Target, the chemotaxis protein CheW from Desulfobotulus: MNDQKRQCLTFYLLDVMFALPIEVVQEVLQDIRVTKIPRTPDFLDGVMNLRGRIVPVVDLKKKFGLEETPPTPENAVVVVFIPFEGKSLLAGIRVDGVDSVLGFEASALTPPPEIGTLIPLDFLDAMTLVEEKVLLFLNIEKVFTRSELGDVHRAQKNRDAGDRDDA

Starting binder, a minibinder of 79 residues: MFRLWNFEDHIIVVKREKDGRLILELFIKKPVSMRRVEEIIRAGREKVMEVLGKDKLQLLEVRREPDGSRSYIKFLILN

The site on CheW consists mainly of strand residues: Gln7 and Leu9, Gln26 to Leu29, and Val98 to Val101. Helical Ile22 and the loop residues Val25 and Gln30 complete it. The binder's first strand lies along the Gln26 to Leu29 stretch, joined to it by backbone hydrogen bonds.

All structures and binding outcomes here are computer predictions, not measurements. Each mutant is made from, and compared with, the best design so far, called the reference. Changes are always in the binder.

## Mutant 1: positions 3 and 70

With Arg3→Lys and Arg70→Lys, the modelled interaction gets much weaker. Arg3, in the first strand, hydrogen-bonds to the backbone of target Val28 and rests against Leu29. Lysine loses both contacts and lies against target Gln30 instead. At loop position 70, either residue bonds to the backbone of target Lys5. Suspicion therefore falls on position 3, although this pair alone cannot settle the matter.

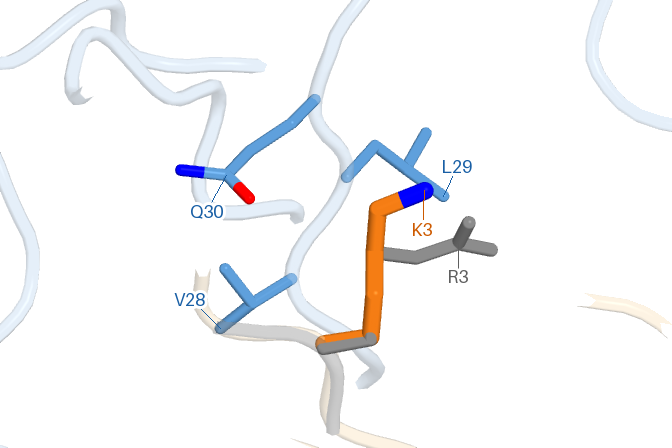
Arg3→Lys near target Val28, Leu29 and Gln30, with the old side chain gray, the new one orange and target residues blue. In every panel, a dashed line is a polar contact in that particular model; the text follows the consensus of the predictions, so the two can differ.

## Mutant 2: position 70

Arg70→Lys alone leaves predicted binding about the same, and the reference stands. The hydrogen bond to the backbone of target Lys5 persists. This points to Arg3→Lys as the source of the previous loss. Positive charge there is apparently not enough: arginine's longer reach and flat guanidinium group may be what suit the Val28 backbone.

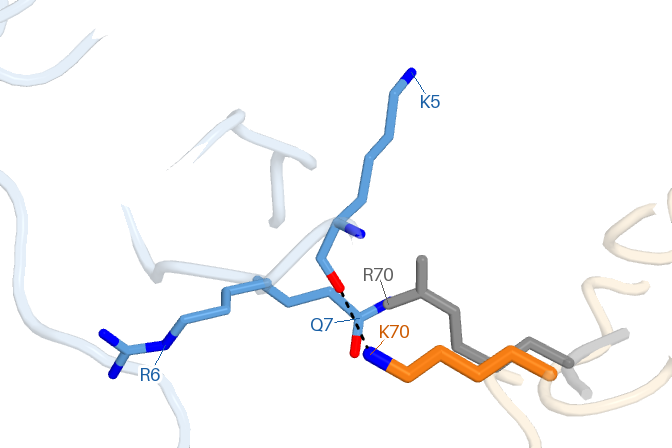
Arg70→Lys beside target Lys5, Arg6 and Gln7.

## Mutant 3: positions 2 and 3

The mutant carrying Phe2→Tyr and Arg3→Ile is predicted to bind worse. Phe2, in the first strand, nestles among target Leu9, Val28, Val98, Asp99 and Ser100. Tyrosine gains a hydrogen bond to the Val101 backbone but loses its packing against Leu9, Val28 and Asp99. Isoleucine, with no side-chain donor, only grazes Val28. Either change could account for the loss.

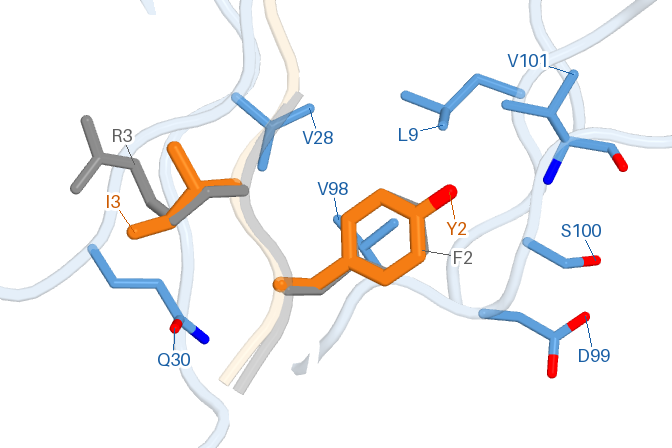
Phe2→Tyr and Arg3→Ile, with target Leu9, Val28, Gln30 and Val98 to Val101.

## Mutant 4: position 70

Arg70→Trp is essentially neutral in the prediction and is not kept. The bond to target Lys5 disappears, and tryptophan finds no lasting contact in its place. That bond thus seems dispensable.

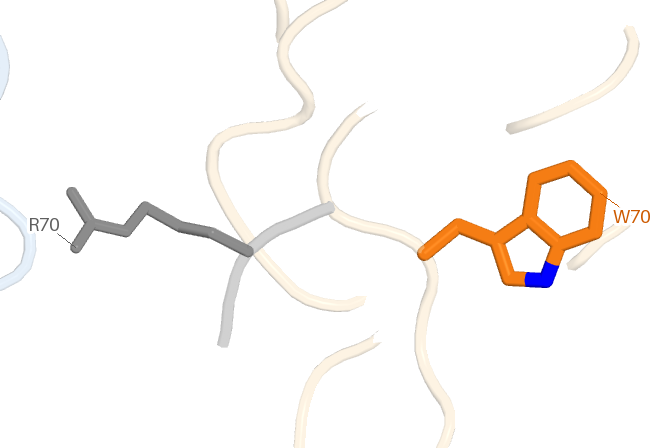
Arg70→Trp, with the old binder laid onto the new pose and no target residue near enough to draw.

## Mutant 5: position 27

For Phe27→Val, the predicted effect is strongly negative. Phe27 extends from the binder's third strand to lie against target Val101. With valine, the model cannot place the binder reliably. A short, branched side chain probably fails to span the gap, and it may also support the binder's own fold less well.

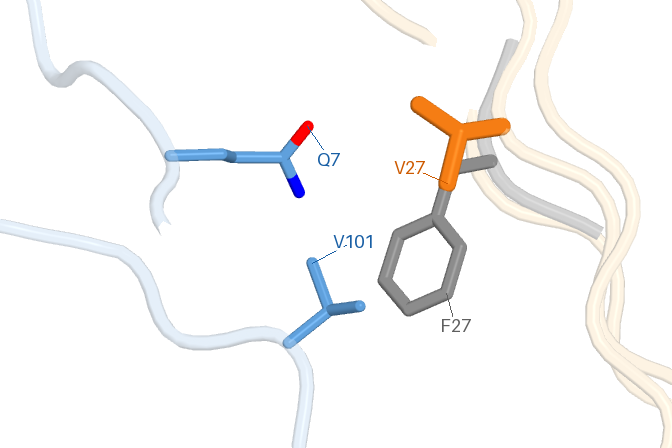
Phe27→Val near target Gln7 and Val101.

## Mutant 6: position 4

Leu4→Ala weakens the modelled interaction. Leucine, in the first strand, packs against target Glu27 and Val28, while its backbone pairs with that of Val28. Alanine keeps the pairing and the Val28 contact but no longer reaches Glu27. The smaller side chain presumably buries too little nonpolar surface.

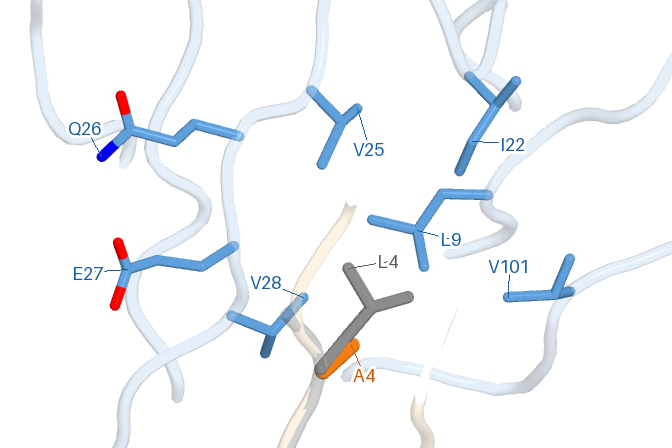
Leu4→Ala among target Leu9, Ile22, Val25 to Val28 and Val101.

## Mutant 7: position 70

The Arg70→Tyr mutant is predicted to bind better and becomes the reference. Tyrosine gives up the bond to target Lys5 and makes no persistent target contact. Tryptophan did likewise without any gain, so the contacts do not explain the improvement.

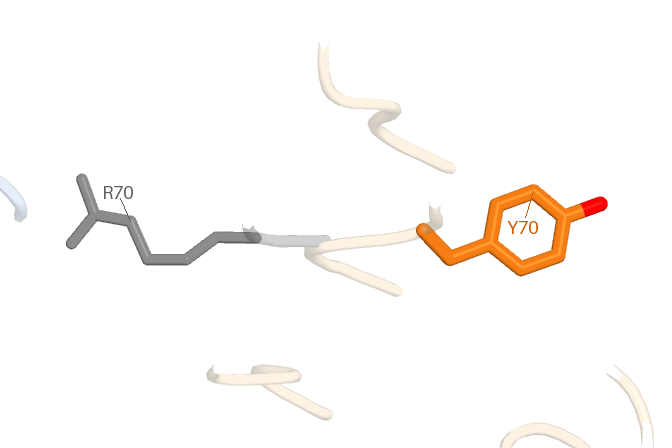
Arg70→Tyr, with the old binder superimposed on the new pose and no target residue within drawing range.

## Mutant 8: position 1

Met1→Gly has a negative predicted effect. The backbone of this terminal loop residue initially hydrogen-bonds to target Glu74, whereas glycine only brushes Glu74 and Gln30. Since the lost bond belongs to the backbone, the cause may be glycine's flexibility, which could let the chain end fray.

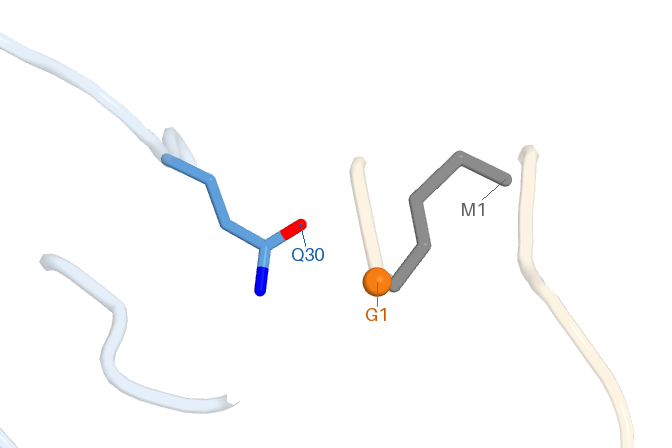
Met1→Gly beside target Gln30.

## Mutant 9: position 57

Predicted binding hardly moves with Leu57→Ile, so leucine stays. Neither residue, in the fourth strand, holds a contact with the target. Such a conservative exchange away from the interface would be expected to matter little.

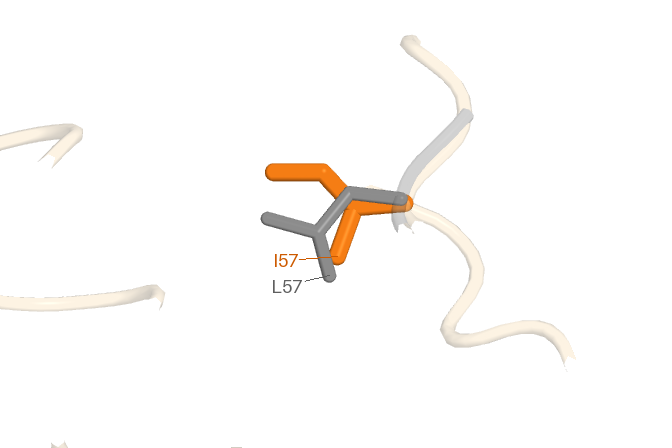
Leu57→Ile, with no target residue close enough to show.

## Mutant 10: positions 5 and 67

Trp5→Phe together with Asp67→Glu makes the modelled interaction far weaker. Trp5, in the first strand, lightly touches target Gln26 and Glu27, and phenylalanine skims only Gln26. Loop position 67 has no stable target contact in either form. Elsewhere, binder Glu65 gains a salt bridge to target Lys5, and binder Phe2 loses contact with target Asp99. These shifts suggest that the binder sits somewhat differently, but they do not show which change is responsible.

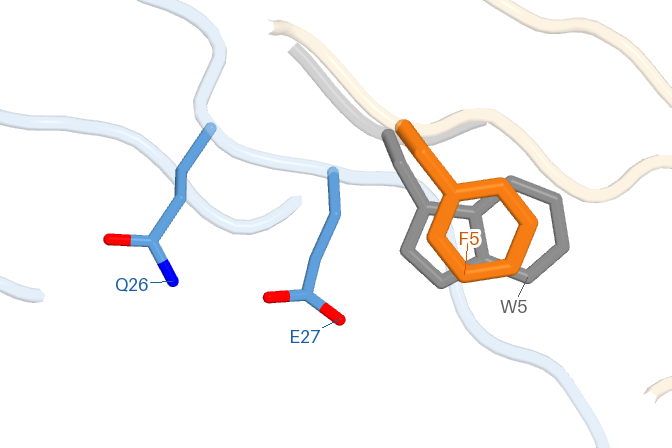
Trp5→Phe next to target Gln26 and Glu27.

## Mutant 11: positions 3 and 6

Combining Arg3→Val with Asn6→Phe gives a mutant predicted to bind much worse. Asn6, in the first strand, hydrogen-bonds to the backbones of target Ile22 and Val25, and both pairs with and packs against Gln26. The mutant has no dependable modelled position on the target. Neither new side chain can form hydrogen bonds like the old one, which plausibly loosens the strand at both ends, though the separate costs are unknown.

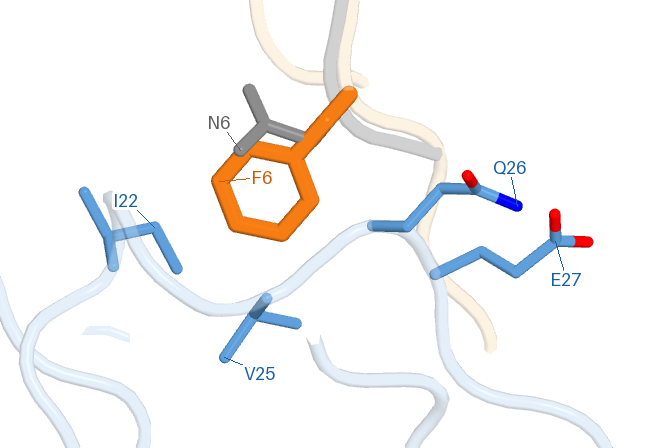
Asn6→Phe near target Ile22 and Val25 to Glu27, with the mutant laid onto the earlier design's pose.

## Mutant 12: positions 4 and 15

The predicted effect of Leu4→Phe with Lys15→His is strongly negative. Phenylalanine retains leucine's contacts and also reaches target Leu9, Val25, Gln26 and Val101. In the second strand, histidine loses the faint contact of Lys15 with target Ser100. More contact need not mean a better fit: the ring may crowd the site, although the change at position 15 could also be responsible.

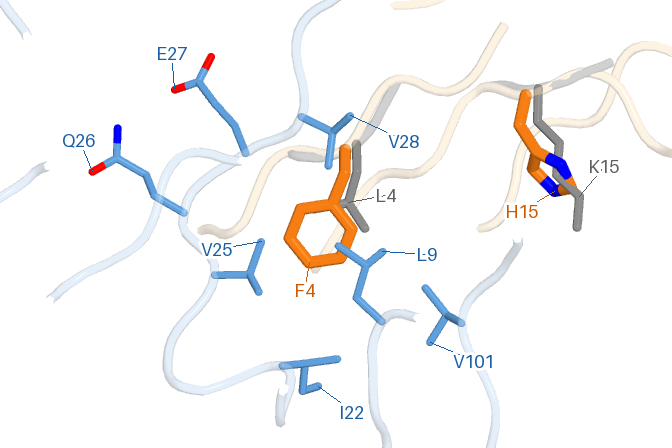
Leu4→Phe and Lys15→His, with target Leu9, Ile22, Val25 to Val28 and Val101.

## Mutant 13: position 4

With Leu4→Thr, the modelled interaction gets much weaker. Where leucine lay against target Glu27 and Val28, threonine leaves the binder's placement uncertain. Like alanine it is too short to replace leucine, and it also brings a hydroxyl into largely nonpolar surroundings, which may explain its greater cost.

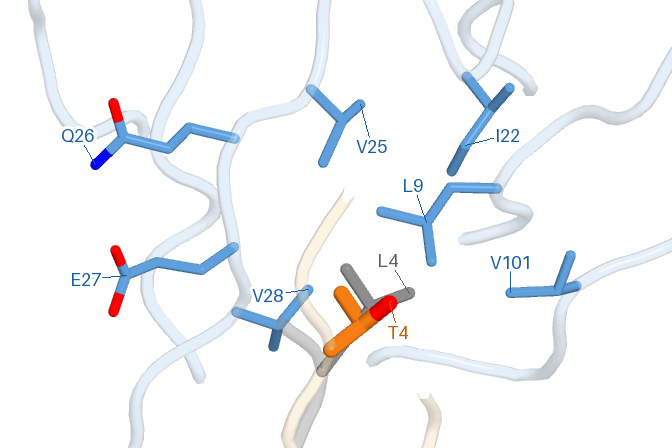
Leu4→Thr among target Leu9, Ile22, Val25 to Val28 and Val101.

## Mutant 14: positions 34 and 35

With Met34→Asp and Arg35→Glu, the modelled interaction gets much stronger, and both changes enter the reference. These positions lie in the first helix and make no sustained target contact before or after, so direct contacts offer no explanation. Acidic residues near the start of a helix often stabilize it, and the pair also lowers the binder's net charge. Either effect might contribute, and neither change can be credited alone.

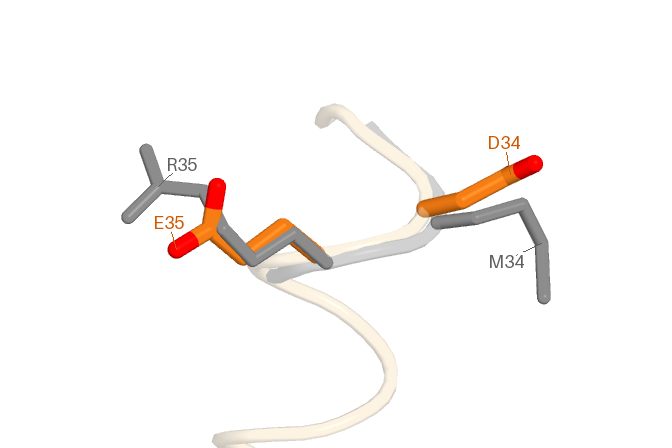
Met34→Asp and Arg35→Glu, with no target residue near enough to draw.

## Mutant 15: positions 2 and 3

Phe2→Trp with Arg3→Tyr is predicted to bind worse. Tryptophan preserves the contacts of Phe2 and adds a hydrogen bond to the backbone of target Asp99. Tyrosine still lies against target Leu29 but lacks arginine's bond to Val28. That bond is missing or unconfirmed in every mutant at position 3, making it a likely factor, though tryptophan's bulk may also count.

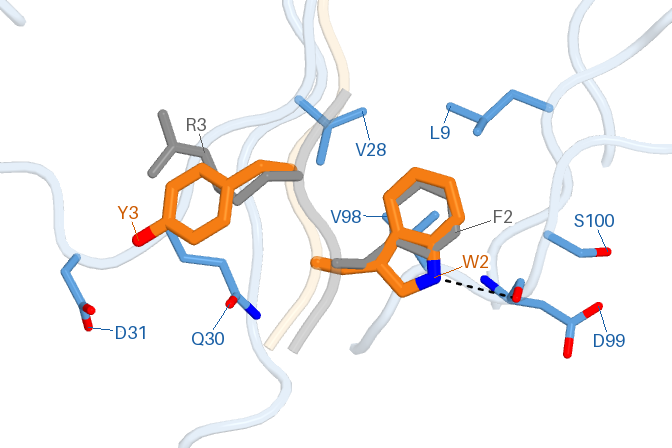
Phe2→Trp and Arg3→Tyr, with target Leu9, Val28, Gln30, Asp31 and Val98 to Ser100.

## The final design and its target

The best design overall is mutant 14: MFRLWNFEDHIIVVKREKDGRLILELFIKKPVSDERVEEIIRAGREKVMEVLGKDKLQLLEVRREPDGSYSYIKFLILN

It carries Arg70→Tyr, Met34→Asp and Arg35→Glu. It is predicted to bind far better than the starting binder, and its interface is modelled with confidence.

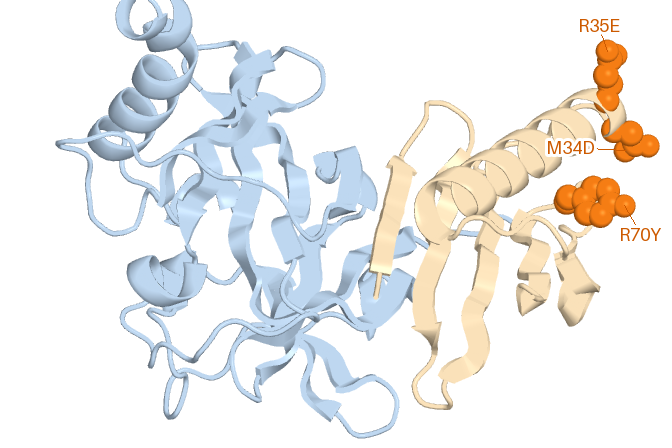
The final complex, with the target pale blue, the binder pale orange and side chains that differ from the start as orange spheres.

The predictions favor a binder strand paired with target Gln26 and Val28. Along it, they favor phenylalanine at position 2 for the patch around target Leu9, Val28 and Val98, and a medium-sized aliphatic residue, leucine, at position 4. Arg3 and Asn6 supply hydrogen bonds to the target backbone. From neighboring strands, the aromatic Phe27 covers target Val101, and Ile11, which remains untested, covers target Ile22. The evidence for Phe2, Arg3 and Asn6 comes from paired changes.

The predictions disfavor shrinking Leu4 or Phe27, making position 4 polar, replacing Arg3 even with lysine, and starting the chain with glycine. Larger rings at positions 2 and 4 bring no predicted gain in the combinations tried. What the predictions favor is keeping this contact surface intact, with tyrosine at position 70 and the acidic pair at positions 34 and 35 outside it.